A lone tryptophan sits among tyrosines, leucines, acidic side chains and glycine-rich loops at one site on the target, a Knr4/Smi1-like domain-containing protein from Pseudomonadota.

Target sequence: MGENPVNILTNHEYYKVEKIIEQIKPFWTKYDSLSEKDMMLLESNFTHRFPEDMKEFFLWSNGGAGKFHNIYISLWPLDEIKELNDGYLINHYLGEQFMAFGSDGGPICFLLDYRNPEHTRISSVNFGDLDIAEVKQIAISFDVFLELAGNGKIISNNL

The starting design, a helical 85-residue minibinder, has no reliably predicted position on it: MEEEIRELLDKMLDNLEEIFDELAEIVKEIPSKRIRKYAYGLALKYAYELIRLYKRLGGDEKKLEKAKEIAKRAAERMREVVDNN

Structure prediction before any mutation:
């Protein structure tokens, strides 16, 4: 039985998050896993869906932190994301097409960028300068964001 | 070491309301809206970072609840202090 080329590509996409997890483990402080039930419950409280690669990661580590070579990345547990977006006034200053999900441990917030409805990008903004004009796109997806961090390609001082 | 960090955060959270009260009075005297947003926004962000770390280190739930309330009021005040024309 031959494999369909589309099926092969789909399988590689599923393995991509697992490969990213193995790549970043040396840098990563893992938090408790999130159950699929809790994931579905928490996601229902948001107007935007989380990207599937991000959800798969959070089933393994619900938030966490990485001390990468050129950037520190703190990911907030899913049950904290709504409260922190409200508290940081993310949607008040940036509008409804962004959701903050972490920080660099300093002034930089990481954002899910929903401005393109077909592709949720990862962007950043200085928390003290919440203005759409200051938003920088930094990765095409969540798993690419972590891959770039693990390879030293995201540099804190450039954000 | 975690105990010492938790104790420091506990003390910092005790002063959170006063810090925001003083910050609001200082910031509203700044003519530049951009600078007001920068100063208050970063303070609010770091307050939430302290709260999160205190929680992770097993901080007192009652104090966490109080600190979150203070931060929520600070965010509401930030809108007034920053957005005031």
């Amino acid at each position: 039985m031959g494999e369909n080329p589309v099926n092969i590509l789909t399988n590689h996409e599923y393995y991509k998050v697992e490969k990213i997890i193995e790549q970043i483990k040396p840098f990563w402080t893992k938090y408790d896993s999130l159950s699929e039930k809790d994931m579905m419950l928490l996601e229902s409280n948001f107007t935007h869906r989380f990207p599937e690669d991000m959800k798969e990661f959070f089933l393994w580590s619900n938030g966490g932190a990485g001390k990468f070579h050129n950037i520190y990345i703190s990911l907030w547990p899913l049950d904290e994301i709504k409260e922190l977006n409200d508290g940081y006034l993310i949607n008040h200053y940036l509008g409804e097409q962004f959701m903050a999900f972490g920080s660099d441990g300093g002034p930089i917030c990481f954002l899910l960028d929903y401005r393109n409805p077909e592709h949720t990008r990862i962007s950043s903004v200085n928390f003290g300068d919440l203005d759409i004009a200051e938003v920088k796109q930094i990765a095409i997806s969540f798993d690419v964001f972590l891959e770039l961090a693990g390879n030293g390609k995201i540099i804190s001082n450039n954000l | 070491m975690e105990e010492e960090i938790r104790e420091l955060l506990d003390k910092m959270l005790d002063n959170l309301e006063e810090i925001f009260d003083e910050l609001a009075e200082i910031v509203k005297e700044i003519p530049s809206k951009r600078i007001r947003k920068y100063a208050y926004g970063l303070a609010l962000k770091y307050a939430y970072e302290l709260i999160r770390l205190y929680k992770r280190l097993g901080g007192d739930e009652k104090k966490l609840e109080k600190a979150k309330e203070i931060a929520k009021r600070a965010a509401e005040r930030m809108r007034e202090v920053v957005d005031n024309n």

All structures and binding effects here are computed, not measured.

Q: Is R79V, in the binder's third helix, harmful or helpful?

A: Helpful, by prediction, and it becomes the running best. A definite complex emerges, with Val79 against target His92. A compact hydrophobic group may suit that ring better than a long, charged arginine.

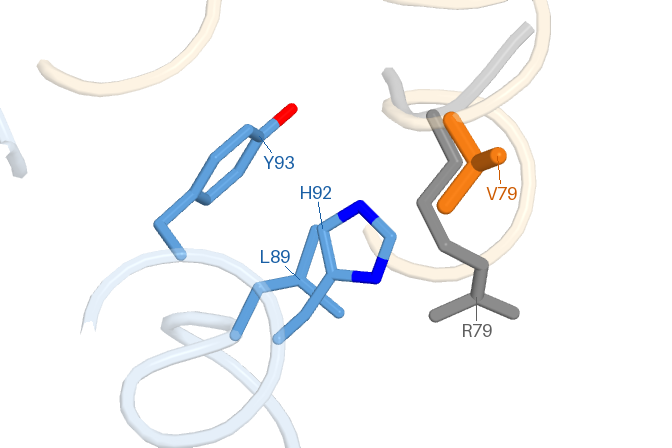
R79V near target Leu89, His92 and Tyr93, with the old side chain gray, the new one orange and target residues blue. Each close-up shows one of several predicted models, with close polar atoms joined by dashes; the text counts only contacts that most of the models share.

Q: Any binding benefit from L42M, in the second helix?

A: Yes, a large predicted benefit, and it is kept. Methionine meets the same target residues as leucine: Pro107, Phe127 and Gly128. Its flexible, unbranched chain probably fits these loops more closely.

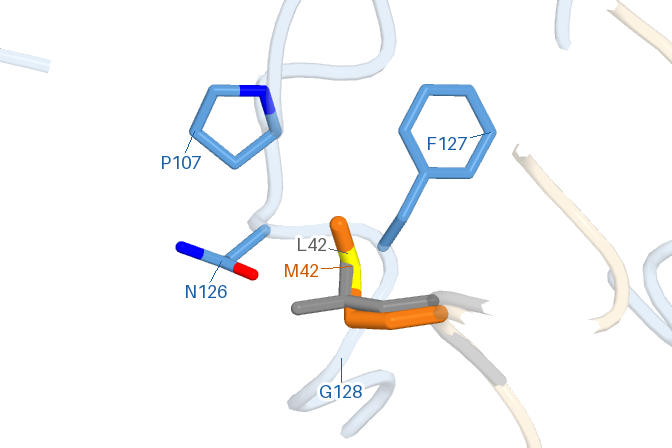
L42M beside target Pro107, Phe127 and Gly128.

Q: Could you say whether M78K, in the third helix, favours binding?

A: Yes, it is predicted to, and it is carried forward. Lysine lies against target Leu89 and Tyr93 as methionine did, perhaps leaving its charge in water. Elsewhere, binder Lys45 gains a hydrogen bond to the target's Gly105 backbone, while binder Arg34 loses its salt bridge to target Asp129.

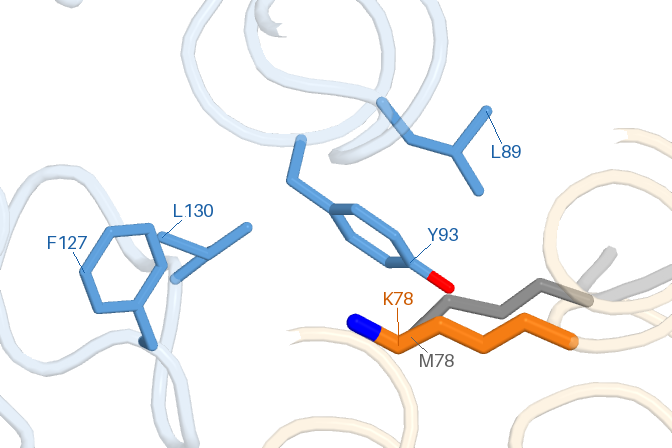
M78K with target Leu89, Tyr93, Phe127 and Leu130.

Q: Should M42N with A75M be avoided?

A: Yes, predicted binding drops sharply, and the running best stands. Met42 covered target Pro107, Phe127 and Gly128, and third-helix Ala75 touched target Gly87; now no dependable complex forms. Polarity at 42 or crowding at 75 could be responsible.

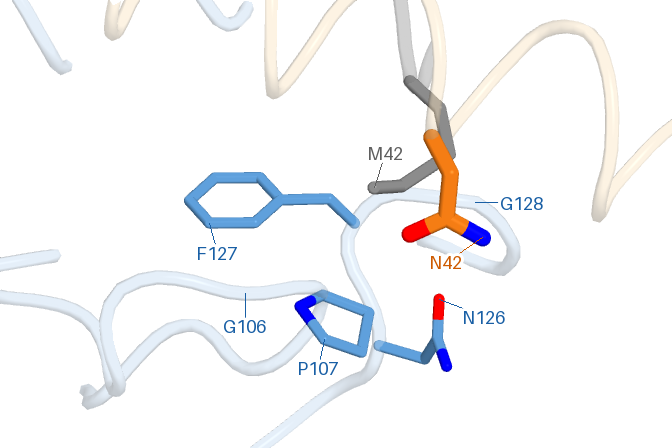
M42N among target Pro107, Phe127 and Gly128.

Q: Is a candidate with K37W and K78M likely to gain or lose affinity?

A: It is expected to lose heavily, can no longer be placed reliably, and is discarded. Second-helix Lys37 made a salt bridge to target Asp129 and a hydrogen bond to the target's Leu130 backbone. K78M merely restores an earlier design that did dock, which implicates the bulky, uncharged tryptophan.

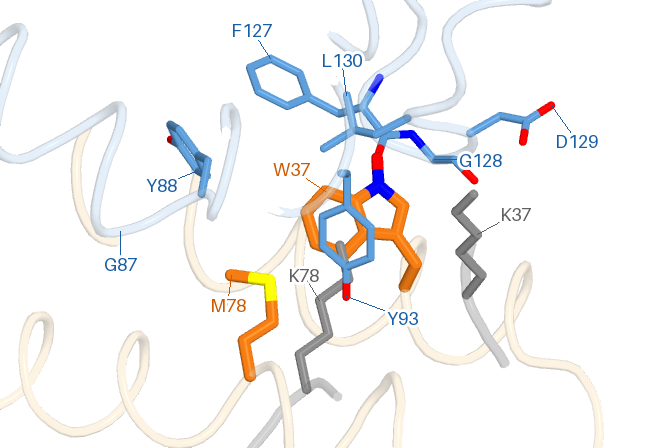
K37W and K78M with target Tyr93, Asp129 and Leu130.

Q: How do L44N and Y48V, in the second helix, affect the bound state?

A: The modelled complex is strongly destabilised, so neither is kept. Position 44 loses its glancing contact with target Gly87 and Tyr88. Val48 still reaches those residues but, unlike tyrosine, misses target Leu84. New contacts elsewhere, including a salt bridge from binder Lys55 to target Glu83, do not compensate. Lost hydrophobic surface at either position is a plausible cause.

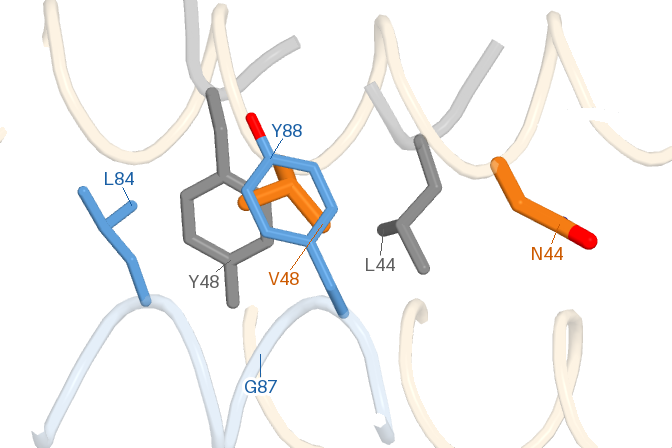
Y48V and L44N facing target Leu84, Gly87 and Tyr88.

Q: Are D10E, in the first helix, and V81L, in the third, together harmful or helpful?

A: Helpful, the prediction suggests, and both join the running best. Neither position holds a target contact before or after, so the effect is presumably indirect and cannot be assigned to either. Binder Ala75 shifts from target Gly87 to Leu89, binder Lys45 settles against target Gly106, and binder Lys37 stops leaning on target Asp129.

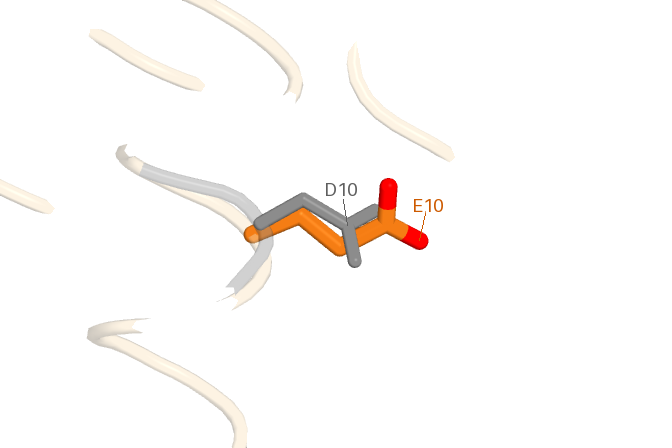
D10E, with no target residue near enough to draw.

Q: Does V79I bring any binding benefit?

A: No predicted benefit and no harm, so Val79 stays. Both branched side chains rest on target Leu89 and His92. Binder Lys37 pairs with target Asp129 again, while binder Lys78 slips off target Leu89.

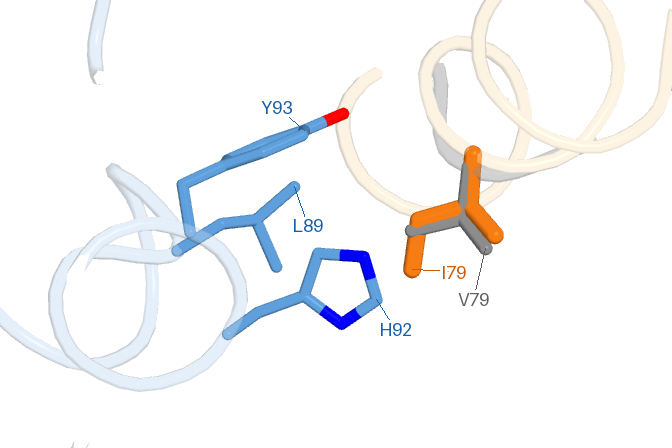
V79I beside target Leu89, His92 and Tyr93.

Q: Is K78I a favourable mutation?

A: No, it is computed to be very unfavourable, and Lys78 remains. Isoleucine keeps target Leu89 but loses Tyr93, and binder Lys45 no longer nestles against target Gly106. Lysine and methionine both spanned the leucine and tyrosine, suggesting that reach matters here.

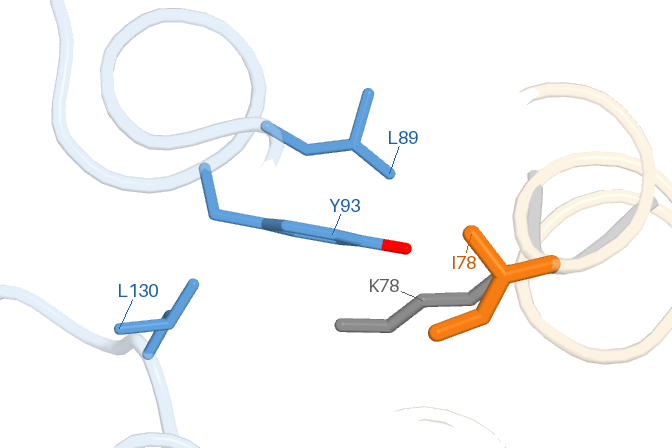
K78I near target Leu89, Tyr93 and Leu130.

Q: Should the third-helix pair K68N and V82N be avoided?

A: Yes, modelled binding falls steeply, and the pair is dropped. Lys68's salt bridge and packing with target Glu83 vanish, as does Val82's faint touch on target Tyr93. Asparagine also tends to weaken helices, so either mutation might contribute.

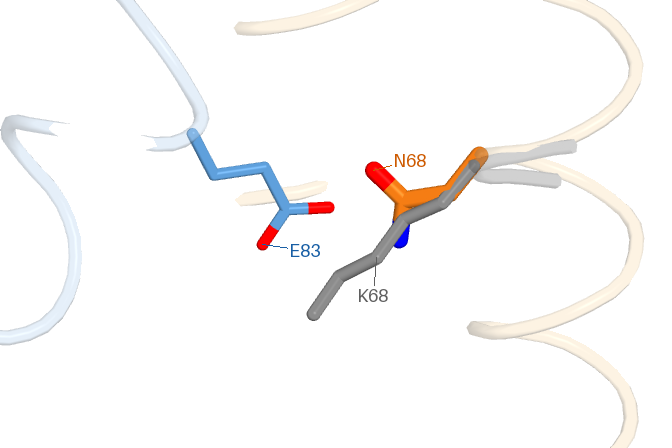
K68N opposite target Glu83.

Q: Is D83I, near the end of the third helix, likely to gain or lose affinity?

A: A large loss is predicted, so Asp83 stays. Aspartate hydrogen-bonds to target His92 and Tyr93 and lies against the tyrosine. Isoleucine's side chain cannot accept hydrogen bonds and finds no lasting contact, which probably explains the loss.

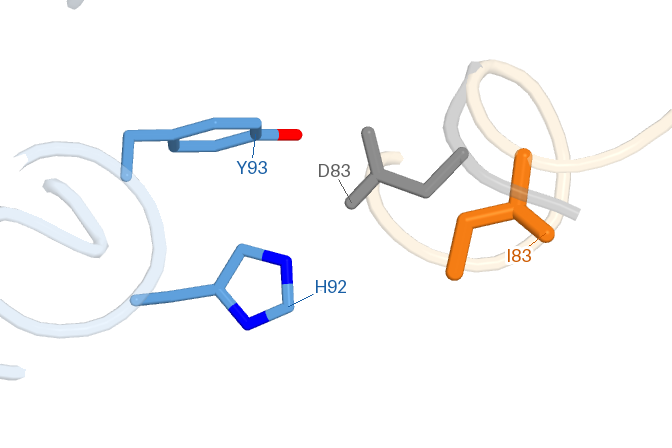
D83I with target His92 and Tyr93.

Q: How would you characterise the impact of L44W on the bound state?

A: It is severely destabilised in the prediction, and the candidate is rejected. Leucine only grazed target Gly87 and Tyr88, yet with tryptophan no convincing arrangement appears. The large ring may crowd the interface or disturb the binder's own helices.

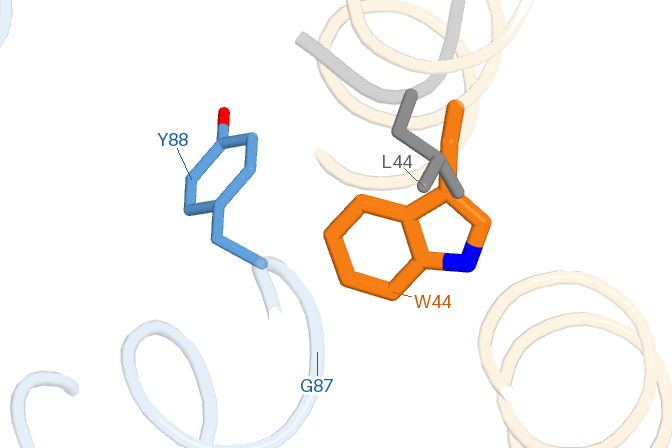
L44W near target Gly87 and Tyr88.

Q: Is K68I harmful or helpful?

A: Neither, as modelled, and the running best is unchanged. Isoleucine still touches target Glu83 but cannot form a salt bridge. That bridge therefore looks dispensable, and its loss alone is unlikely to explain the result with K68N and V82N.

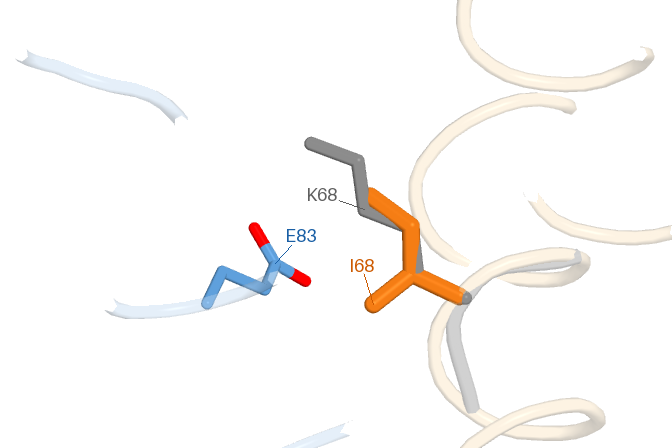
K68I beside target Glu83.

Q: Any binding benefit from K45R, in the second helix?

A: None is predicted, nor any harm; Lys45 stays. Lysine hydrogen-bonds to the backbone of target Gly105 and Gly106. Arginine keeps the Gly106 bond and contact with target Tyr88 and Phe127, while swapping Gly105 for target Ser103, apparently an even trade.

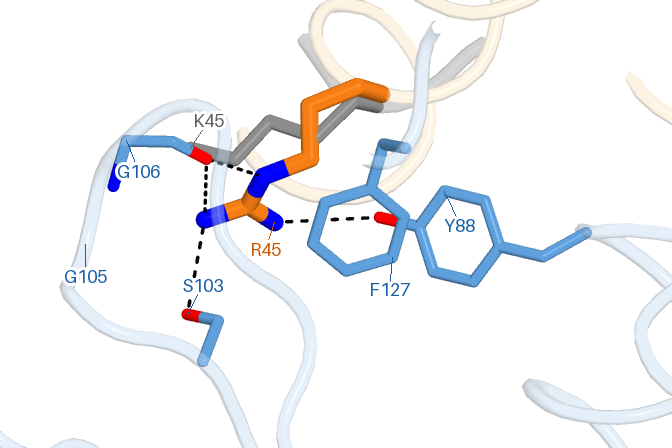
K45R among target Tyr88, Ser103, Gly105, Gly106 and Phe127.

Q: Could you say whether R56K with K68R is favourable?

A: The pair is computed to be neutral and is not adopted. Second-helix Lys56 touches target Tyr31 as arginine did and adds a hydrogen bond, while Arg68 preserves the salt bridge to target Glu83. Both mutations conserve a long, positive side chain.

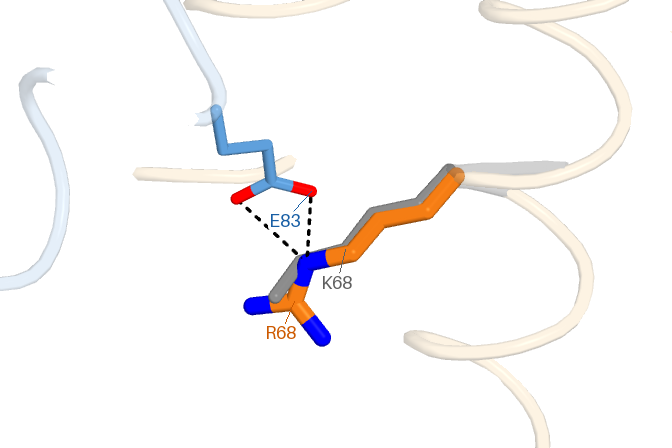
K68R facing target Glu83.

Q: Should K37M be avoided?

A: Not necessarily; it is predicted to be neutral, though Lys37 is retained. Methionine stays on target Tyr93 but gives up target Leu130, including the backbone hydrogen bond, and binder Met42 loses target Gly128. Considering tryptophan's earlier result, a slender shape may matter more here than charge.

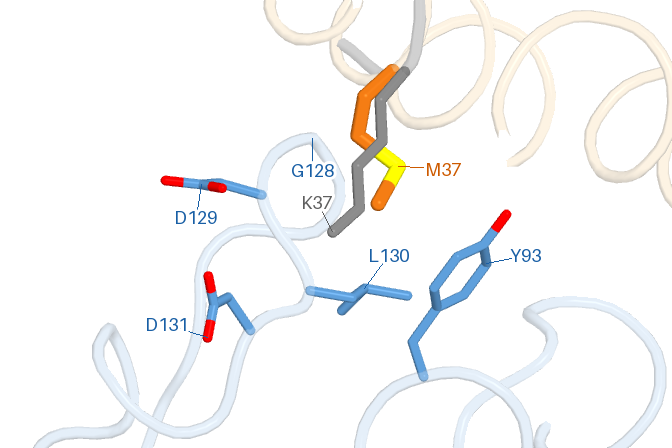
K37M near target Tyr93, Asp129 and Leu130.

Q: Is the K45Y candidate likely to gain or lose affinity?

A: Likely neither; predicted affinity holds, and the running best stands. Tyrosine keeps the hydrogen bonds to the target's Gly105 and Gly106 backbone, adds one to target Ser103, and lies against target Tyr88 and Phe127. Lysine, arginine and tyrosine all carry a polar tip on a long body, which may be what this position needs.

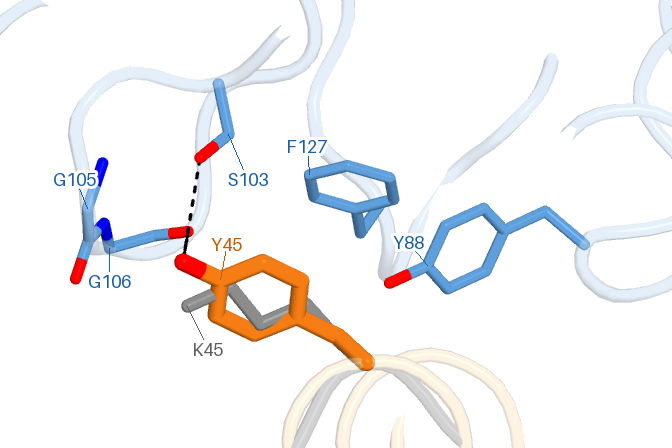
K45Y among target Tyr88, Ser103, Gly105, Gly106 and Phe127.

Q: What does Y38F, in the second helix, do to the bound state?

A: Its modelled stability is essentially unaltered, and Tyr38 stays. Either ring rests on target Gly128, where the lack of a side chain exposes the backbone, so the hydroxyl seems to add little.

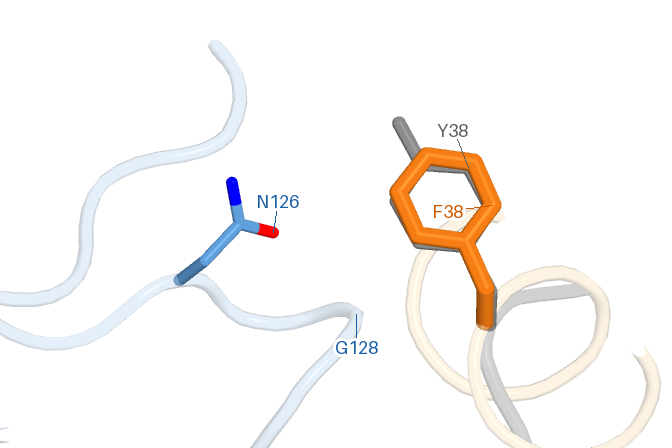
Y38F beside target Asn126 and Gly128.

The best design overall carries D10E, L42M, M78K, R79V and V81L, and is predicted to bind far better than the start, with a well-defined interface: MEEEIRELLEKMLDNLEEIFDELAEIVKEIPSKRIRKYAYGMALKYAYELIRLYKRLGGDEKKLEKAKEIAKRAAERKVELVDNN

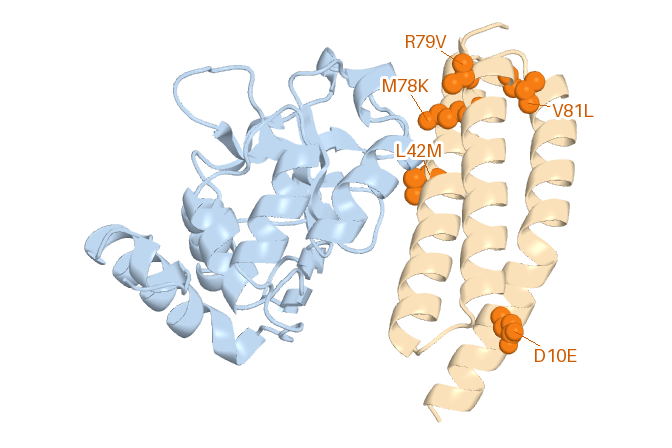
The final complex, with the target pale blue, the binder pale orange and side chains that differ from the start as orange spheres.

The predictions favour a binder that meets this target with its second and third helices. On the second, they favour flexible Met42 against target Pro107 and Gly128, and a long, hydrogen-bonding side chain at 45 for the target's Gly105 and Gly106 backbone. Binder Tyr48 covers target Leu84, Gly87 and Tyr88. Binder Arg52 lies on target Trp76 and, with binder Lys55, engages the target's acidic Asp79 and Glu80 patch, although neither was varied.

On the third helix, they favour long, unbranched Lys78 across target Leu89 and Tyr93, valine or isoleucine at 79 against target Leu89 and His92, and Asp83 hydrogen-bonding to target His92 and Tyr93.

Binder positions 37, 38, 56 and 68 tolerate some change. The predictions argue against tryptophan at 37 or 44, isoleucine at 78 or 83, and the pairs M42N with A75M, L44N with Y48V, and K68N with V82N.